# Editing an antibody Fv against a HigA family antidote protein

The target was an addiction module antidote protein of the HigA family, from Betaproteobacteria.

Target sequence: MQAARHPLPRAPGLPPGVSPRAPWHPGRFLRHNYLAPLGLSQSEAARRLGVSRRRLHELVQGQRDMTPDTAIRCALVFHSDANFWLALQAAWDSFYAWKQLRAQLAGSH

Starting design: VH: QITLKESGPTLVKPTQTLTLTCTVSGFSLTSSVVNWIRQPPGKALEWLGVIAYLGVAYYNAAFMSRLTITKDNSKNQVVLTMNNMDPVDTATYYCARGVGGDIVGLYDYWGQGTLVTVSS VL: DIQMTQSPSSLSASVGDRVTITCKASQDVLNNLAWYQQKPGKAPKLLIYDATNRFTGVPDRFSGSGYGTDFTFTISSLQPEDIATYFCQQGLDTPFTFGQGTKLEIK

Here is the predicted structure of the unmutated complex.
């Protein structure tokens, strides 16, 4: 079954809600605004969040998504809003999805 | 220009309290973690502790009964206090900044160090 | 505590030689490893952080590799100014711990 092609503009503008600049990865935000201010090693942060050291490491390195499970754990440990963490991930995802689509559209024209 | 400089006494008698001051420049203590590390003559470096942006300090368990790390953000100073000094505590004492300011366990800029000798 | 064991403890090499120093962690430290250079009477200087990343201003001849427990530091072509002691250090878990050092000399 072939998907129908959608007629997109040749050079579409920034979609509403997509960041105009590359946002911070949620893991970088976590390290910079929570781990470093509190002086937490990666090992101690993993222990407090109840996740493996590798899972935390990959998150703060930007190699792993801020999943809903991790967002809930961050909210519980740091007394933050879980939807805040999910919004950081959504900003990251939407920016890079837009960048990819824009590159595909440039290549097809 | 990022710099750190340790200052304080170079000779301390056994049982006395050591106080060292790390004066920083070119970065803010409100956005950088600072560590204290020492090196006994001819021996490996030993991490003593870290103070975080919000003033929370963490210590090496081997020293924590004798250590206090504090800071004054407005004076750009981090202070190490170590009680009950012993000749085995003779070492060069360094302060060091976390990589990029926000990496707790790795250090990018170090002070020149100050040799503290503990002897009667 | 995570022990960091360096090999060798001392090394002599000629200018232009490839120099390799190894570091073993007693527990998995992921990539939380740094390499420092310390010249006599001087403070350590950061060369490599996160196991493989050269710090700003560090010459290309210095490199690091490894992940987990086994790490390697390489000087691709030894220069006279590279005479120093080199230390590895783990940053994963407190207490943050250092290797005992490798003293590098020119033949």
């Amino acid at each position: 079954m072939q998907a129908a092609r959608h007629p997109l503009p040749r050079a579409p503008g920034l979609p509403p809600g997509v960041s105009p600049r590359a946002p911070w990865h949620p893991g970088r935000f976590l390290r910079h605004n929570y781990l470093a201010p509190l002086g937490l090693s990666q090992s101690e942060a993993a222990r407090r969040l109840g996740v493996s050291r590798r899972r935390l490491h990959e998150l703060v390195q930007g190699q792993r998504d801020m999943t809903p499970d991790t967002a809930i754990r961050c909210a519980l440990v740091f007394h933050s809003d879980a939807n805040f963490w999910l919004a950081l991930q959504a900003a990251w995802d939407s920016f890079y999805a837009w960048k990819q689509l824009r590159a595909q559209l440039a290549g097809s024209h | 220009q990022i710099t750190l400089k340790e200052s304080g006494p170079t000779l301390v008698k056994p049982t006395q309290t050591l106080t060292l001051t790390c004066t920083v420049s070119g970065f803010s203590l409100t956005s950088s973690v600072v560590n204290w590390i020492r090196q006994p003559p001819g021996k490996a470096l030993e991490w003593l502790g870290v103070i975080a942006y919000l003033g929370v300090a963490y210590y090496n368990a081997a020293f924590m009964s004798r250590l206090t790390i504090t800071k004054d953000n407005s004076k750009n100073q981090v202070v190490l206090t170590m009680n009950n000094m012993d000749p085995v505590d003779t070492a060069t004492y360094y302060c060091a900044r976390g990589v990029g300011g926000d990496i707790v366990g790795l250090y990018d800029y170090w002070g020149q160090g100050t040799l503290v000798t503990v002897s009667s | 505590d995570i022990q960091m064991t360096q090999s060798p403890s001392s090394l002599s090499a000629s200018v232009g030689d490839r120099v390799t120093i190894t570091c073993k962690a007693s527990q998995d430290v992921l990539n939380n490893l740094a390499w420092y250079q310390q010249k006599p009477g001087k403070a350590p200087k950061l060369l490599i952080y996160d196991a493989t990343n050269r710090f700003t201003g560090v010459p290309d001849r210095f490199s690091g590799s490894g992940y987990g427990t086994d790490f390697t530091f390489t000087i691709s072509s030894l220069q006279p100014e590279d005479i120093a002691t080199y230390f590895c250090q783990q940053g994963l878990d407190t207490p943050f711990t250092f290797g005992q050092g490798t003293k590098l000399e020119i033949k």

All structures and binding outcomes described here were computed, not measured.

## Step 1: H:Y58F/H:V104N

H: and L: mark the binder's heavy and light chains, each numbered sequentially, while target residues carry no prefix. In CDR-H2, H:Y58 hydrogen-bonded to the backbone of target L38 and rested against G39. In CDR-H3, H:V104 lay against G39 and L40.

Between this variant and the starting design, the predicted advantage went to the start by a wide margin. The variant could not be placed reliably on the target. Losing the tyrosine hydroxyl, making the valine site polar, or both could have been responsible.

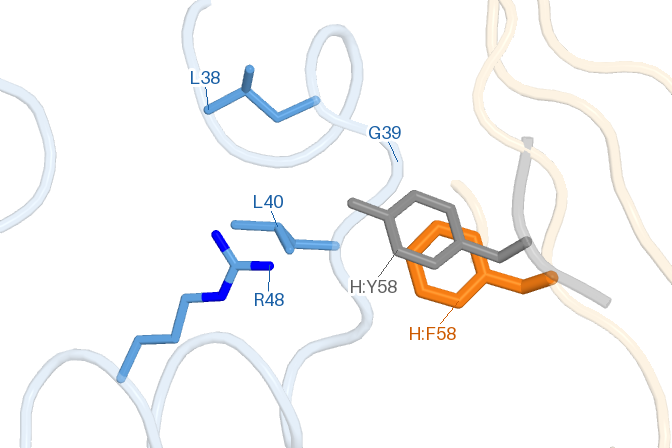
H:Y58F is shown near target L38, G39 and L40, with the old side chain gray, the new one orange and target residues blue. In every panel, a dashed line is a polar contact in that particular model; only those that persist from model to model count as bonds in the text.

## Step 2: H:Y58E/L:L30F

Glutamate replaced the same tyrosine, and phenylalanine replaced L:L30, a CDR-L1 residue lying against R54 and H57.

With these edits, the binder was predicted to bind far worse, and its position was uncertain. A carboxylate cannot donate a hydrogen bond to a backbone carbonyl, which may have mattered, but the edits' effects could not be separated.

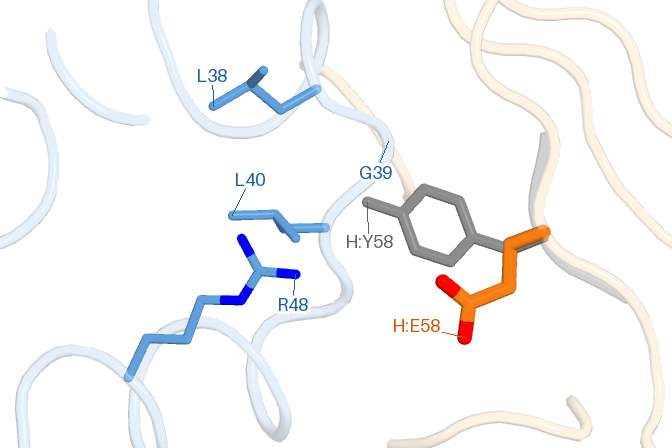
H:Y58E is overlaid on the earlier design's pose beside target L38, G39 and L40.

## Step 3: L:N31T

In CDR-L1, L:N31 leaned on H57 and hydrogen-bonded to it.

The binder carrying threonine here far outperformed the start in predicted binding and became the working design. L:T31 kept the hydrogen bond without the packing, and neighboring L:N32 gained its own bond to H57. Threonine may have suited the loop's conformation better than asparagine, though the modest contact changes did not fully explain so large a gain.

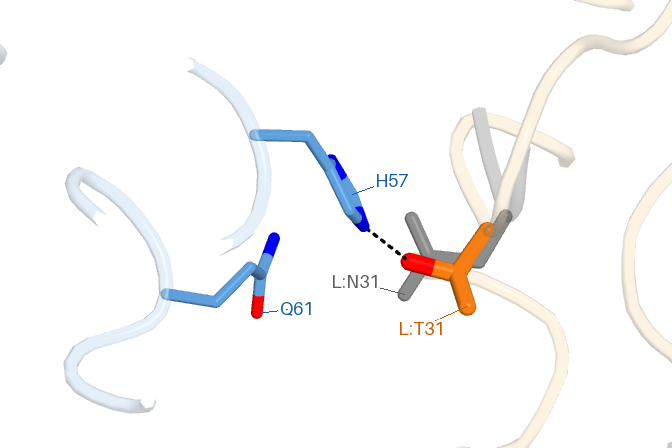
L:N31T is shown with target H57 and Q61.

## Step 4: L:L92N

In CDR-L3, L:L92 made a backbone-to-backbone hydrogen bond with S43 and packed against R53.

Relative to the working design, the prediction for asparagine was far worse, with no dependable bound arrangement. Asparagine offers the same backbone groups as leucine, so the likelier loss was nonpolar contact with R53.

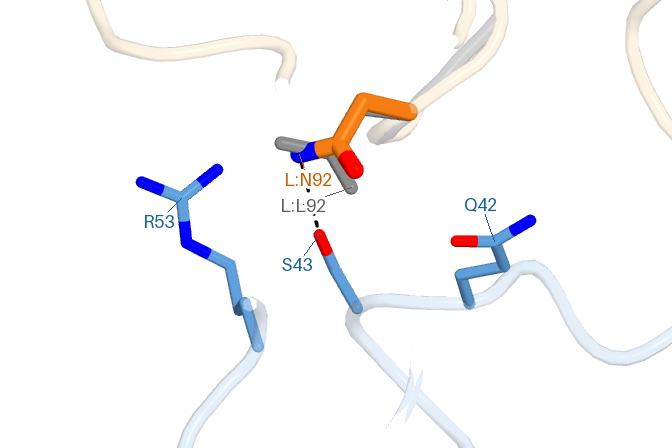
L:L92N is shown with target Q42, S43 and R53.

## Step 5: H:Y58L/L:D93S

Leucine replaced H:Y58 beside L38 and G39. Serine replaced L:D93, which touched and hydrogen-bonded to S43 from CDR-L3.

The computed comparison strongly favored the working design, and the variant's contacts could not be assigned. A leucine side chain cannot hydrogen-bond to the target backbone, but shortening L:D93 may also have been costly.

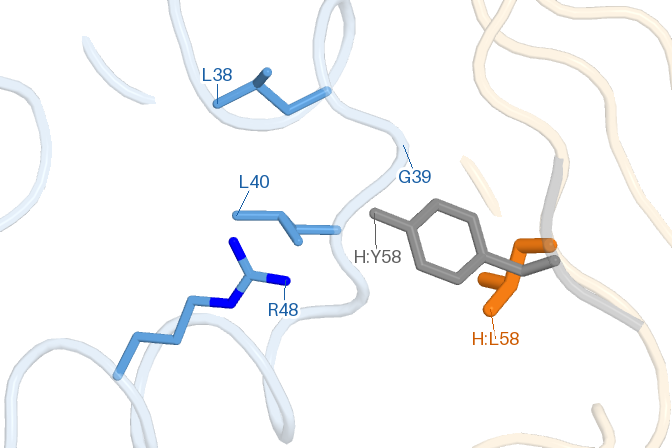
H:Y58L is overlaid on the earlier pose beside target L38, G39 and L40.

## Step 6: H:V104D

Aspartate replaced H:V104, the valine lying against G39 and L40.

The binder ended up with far weaker predicted binding and no settled placement. Pressing a charge against this loop probably carried a desolvation cost that valine avoided. The same reasoning could apply to the polar asparagine in step 1.

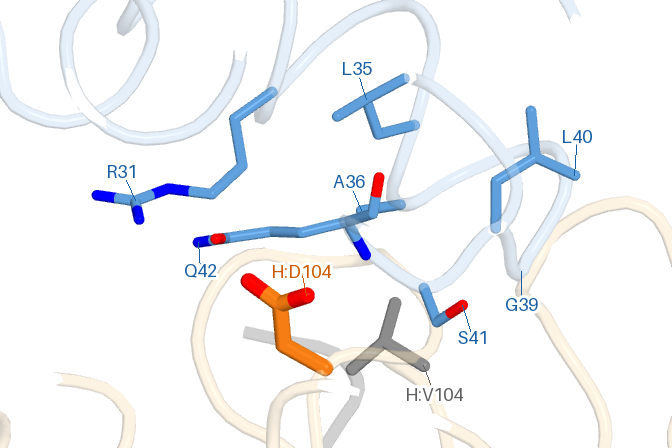
H:V104D is overlaid on the earlier pose near target G39, L40 and their neighbors.

## Step 7: H:Y58N/L:N32E

Asparagine replaced H:Y58 at the L38 backbone. Glutamate replaced L:N32, which hydrogen-bonded to Q42 and H57 from CDR-L1.

This variant outperformed the working design in modelled binding, and both edits were carried forward. H:N58 bonded to the backbone of L38 and G39. L:E32 formed a salt bridge with R31, hydrogen-bonded to Q42, H57 and Q61, and packed against Q42 and H57. L:L92 also gained contact with Q42. An amide plausibly suited the exposed backbone, and the longer acid reached further into a polar patch, but neither edit could be credited alone.

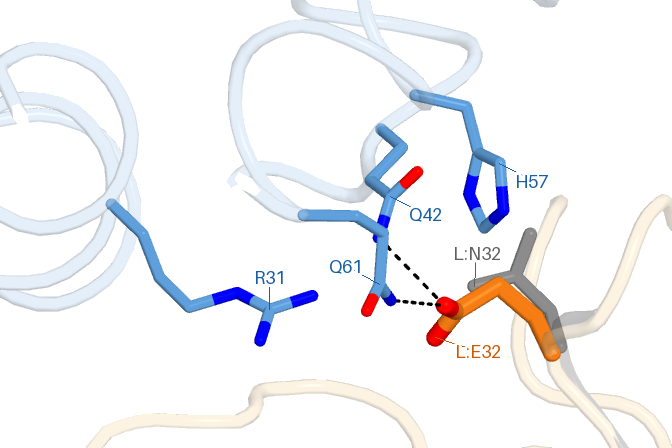
L:N32E is shown with target R31, Q42, H57 and Q61.

## Step 8: H:D102Y/L:L30Q

At this stage, H:D102 in CDR-H3 touched and hydrogen-bonded to target H32, while L:L30 lay across R53, R54 and H57.

Against the working design, the pair was predicted to be far worse, and no trustworthy complex emerged. Tyrosine may have crowded H32, or glutamine may have packed less well than leucine.

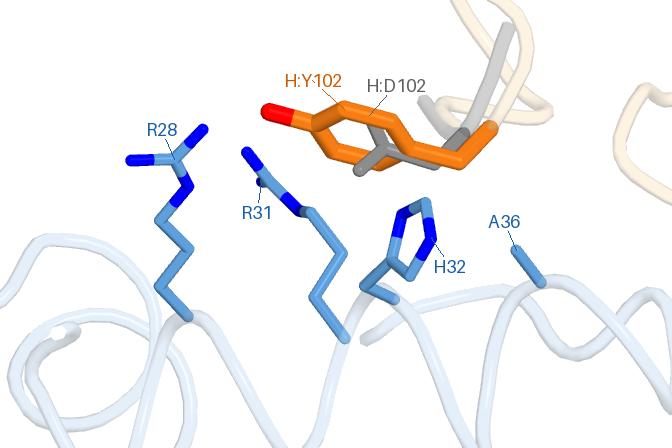
H:D102Y is overlaid on the earlier pose near target R28, R31, H32 and A36.

## Step 9: H:Y53K/L:T31F

Lysine replaced H:Y53, which rested on A36 and P37 from CDR-H2. Phenylalanine replaced L:T31, a hydrogen-bond partner of H57.

The predicted comparison was roughly a tie, so the working design stayed. H:K53 kept the tyrosine's contacts, and L:F31 packed against H57 while bonding to it through the backbone. H:D102 gained contact with R31 and A36, but L:E32 lost its bond to H57. Gains and losses may have cancelled, with lysine's hydrocarbon stem standing in for the ring.

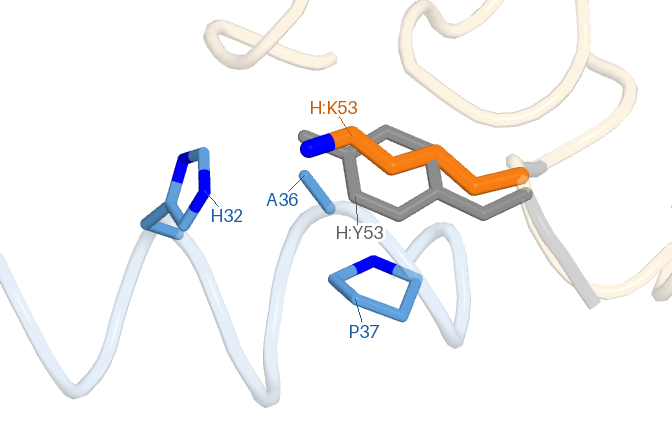
H:Y53K is shown with target H32, A36 and P37.

## Step 10: L:L30Y

Tyrosine replaced L:L30 over R53, R54 and H57.

The binder was expected to bind about as well as before, and the edit was not kept. L:Y30 retained that packing and hydrogen-bonded to the R54 backbone, while L:Q27 gained a bond to R53. The site apparently had room for a ring, but the new bonds may merely have replaced bonds to water.

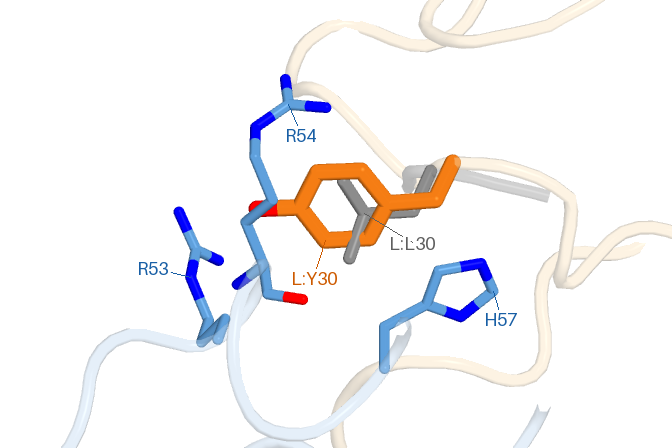
L:L30Y is shown with target R53, R54 and H57.

## Step 11: H:N58E/L:T31N

Glutamate replaced H:N58, which bonded to the L38 and G39 backbone. L:T31, bonded to H57, reverted to asparagine.

This variant fell far short of the working design in predicted binding. H:E58 only grazed G39, L:N31 still bonded to H57, and L:L30 lost contact with R53. Both edits probably contributed, since one removed bonds to the target backbone and the other undid step 3.

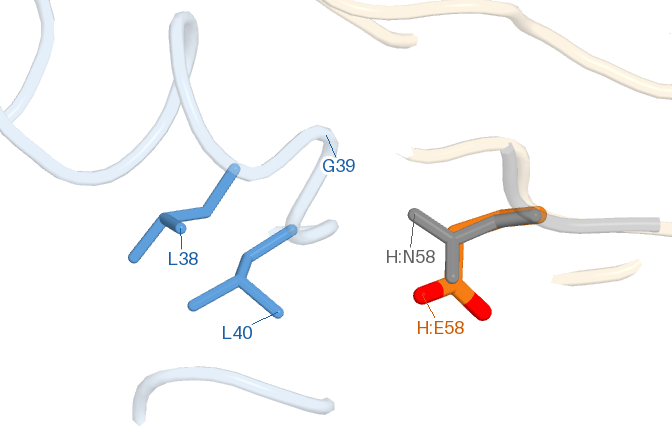
H:N58E is shown with target L38, G39 and L40.

## Step 12: H:N58E/H:D102A

The same glutamate edit was paired with alanine in place of H:D102, which touched and bonded to target H32.

Compared with the working design, predicted binding was worse. H:E58 again made little contact, while H:A102 stayed against H32 without the hydrogen bond. Lost bonding at either site could explain the decline. The milder result than in step 11 suggested that trimming H:D102 cost less than restoring L:N31.

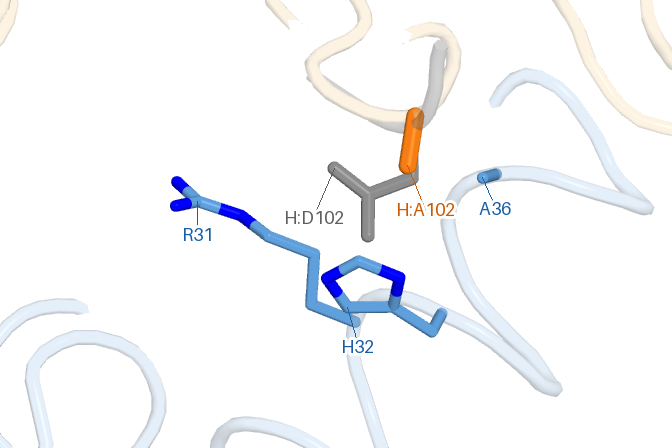
H:D102A is shown with target R31, H32 and A36.

## Step 13: H:L54I/L:T94E

In CDR-H2, H:L54 packed against P37 and shared a backbone hydrogen bond with it. In CDR-L3, L:T94 only brushed S41.

The predicted advantage lay heavily with the working design, and the variant's placement was unresolved. Isoleucine branches close to the backbone and may have disturbed the bond to P37, or glutamate may have fitted poorly near S41.

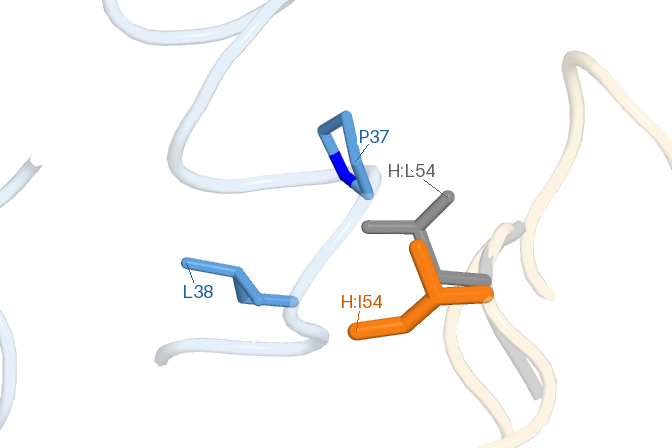
H:L54I is overlaid on the earlier pose beside target P37 and L38.

## Step 14: H:V50D/L:L92H

H:V50 in CDR-H2 scarcely reached G39. L:L92 lay against Q42 and R53, with its backbone bonded to that of S43.

After these edits, modelled binding was far worse, with no reliable contacts to inspect. Both exchanged a hydrophobic side chain for a polar one. The histidine edit echoed step 4, though an acid near G39 could also have been to blame.

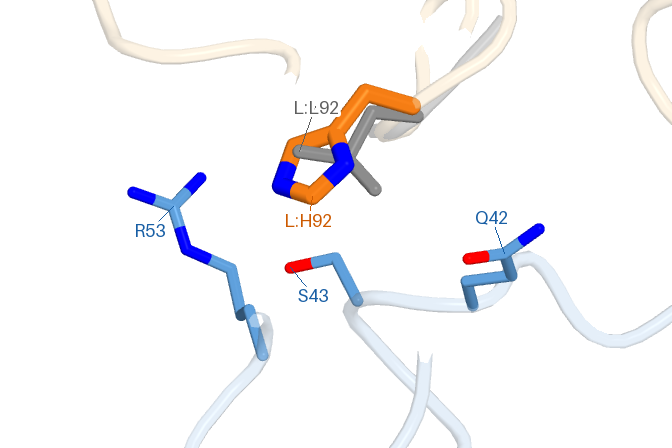
L:L92H is overlaid on the earlier pose beside target Q42, S43 and R53.

## Step 15: H:V33W

In CDR-H1, H:V33 sat against A36.

The binder carrying tryptophan here was predicted to underperform the working design by a large margin, and it found no convincing position. The bulky indole probably did not fit the space that valine occupied.

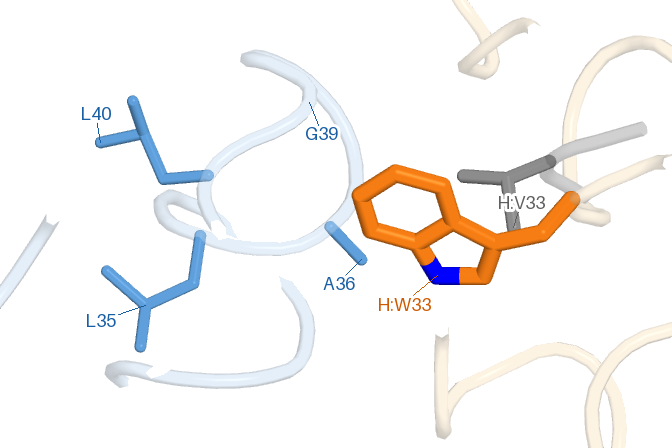
H:V33W is shown with target L35, A36, G39 and L40.

## Step 16: H:A52G/L:L30F

Glycine replaced H:A52, which touched target L38 from CDR-H2. Phenylalanine replaced L:L30 over R53, R54 and H57.

Relative to the working design, predicted binding was better, and both edits were kept. H:G52 itself made little contact, but H:Y53 gained backbone-to-backbone bonds with A36 and P37, and H:V56 came against L38. L:F30 kept the leucine's partners. Removing the methyl group may have let CDR-H2 settle closer, although neither edit was tested alone. The result also pointed to H:Y58E as the likelier problem in step 2.

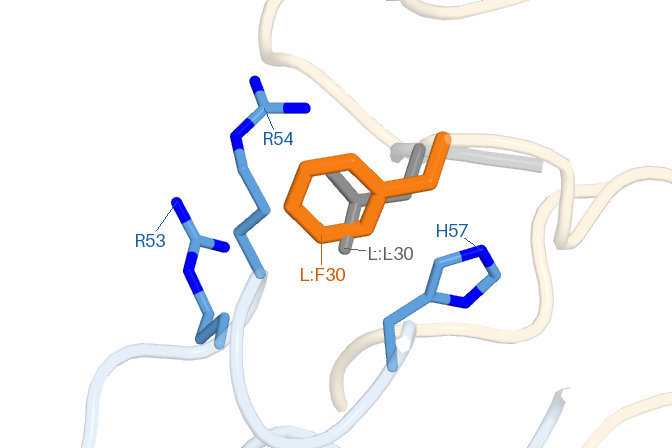
L:L30F is shown with target R53, R54 and H57.

## Step 17: H:G52L/L:E32H

H:G52 lay lightly along target residues A36 to G39. L:E32 hydrogen-bonded to Q42, H57 and Q61, though its salt bridge with R31 was no longer seen.

The computed advantage went decisively to the working design, and the variant had no well-defined binding mode. Leucine may have pushed CDR-H2 away, while histidine may have broken the glutamate's polar network.

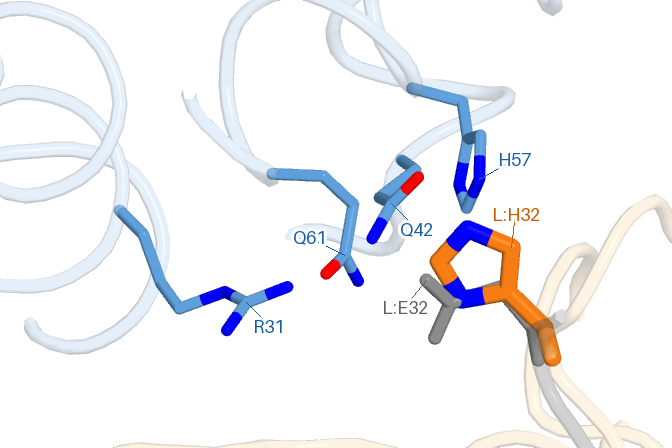
L:E32H is overlaid on the earlier pose near target R31, Q42, H57 and Q61.

## Step 18: H:G52V

Valine replaced H:G52 beside the same A36 to G39 stretch.

The binder ended up far worse in predicted binding and could not be positioned with confidence. This isolated edit suggested that a branched side chain obstructed the close approach of the backbones, consistent with steps 16 and 17.

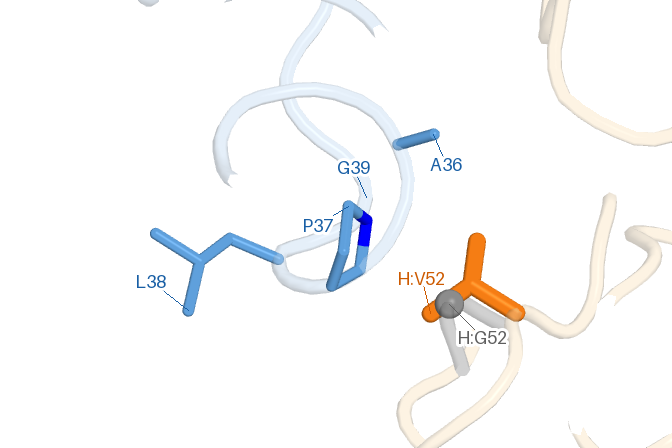
H:G52V is shown with target A36, P37, L38 and G39.

## The final design: H:A52G/H:Y58N/L:L30F/L:N31T/L:N32E

The best design of the series combined the edits from steps 3, 7 and 16. It had a confidently modelled interface and was predicted to bind far better than the start.

Final design: VH: QITLKESGPTLVKPTQTLTLTCTVSGFSLTSSVVNWIRQPPGKALEWLGVIGYLGVANYNAAFMSRLTITKDNSKNQVVLTMNNMDPVDTATYYCARGVGGDIVGLYDYWGQGTLVTVSS VL: DIQMTQSPSSLSASVGDRVTITCKASQDVFTELAWYQQKPGKAPKLLIYDATNRFTGVPDRFSGSGYGTDFTFTISSLQPEDIATYFCQQGLDTPFTFGQGTKLEIK

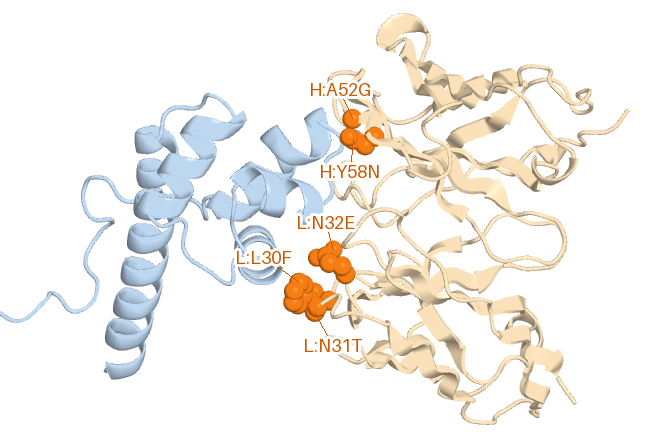
The whole final complex is shown with the target pale blue, the binder pale orange and side chains that differ from the start as orange spheres.

## What this target wants from a binder

Along target A36 to L40, the predictions favored close backbone contact and compact side chains. Glycine at H:52 accompanied backbone bonding by H:Y53 and H:L54, asparagine at H:58 bonded to the target backbone, and valines at H:33 and H:104 supplied packing. Single edits argued against bulk at H:33 or H:52 and against an acid at H:104. Glutamate at H:58 was disfavored whenever it appeared, though always alongside another edit.

Around Q42, H57 and Q61, the predictions favored polar partners: threonine over asparagine at L:31, the only gain traced to a single edit, and glutamate at L:32. Aspartate at H:102 provided a hydrogen bond to target H32, although its importance was tested only in pairs.

Beside R53 and R54, the models accepted leucine or an aromatic ring at L:30, with the unedited L:D28 forming a salt bridge to R54. At L:92, whose backbone bonded to S43, they preferred leucine to a polar replacement. Overall, the predictions favored keeping the snug hydrophobic contacts, leaving room for the backbones to meet, and placing polar groups where the target offered matching partners.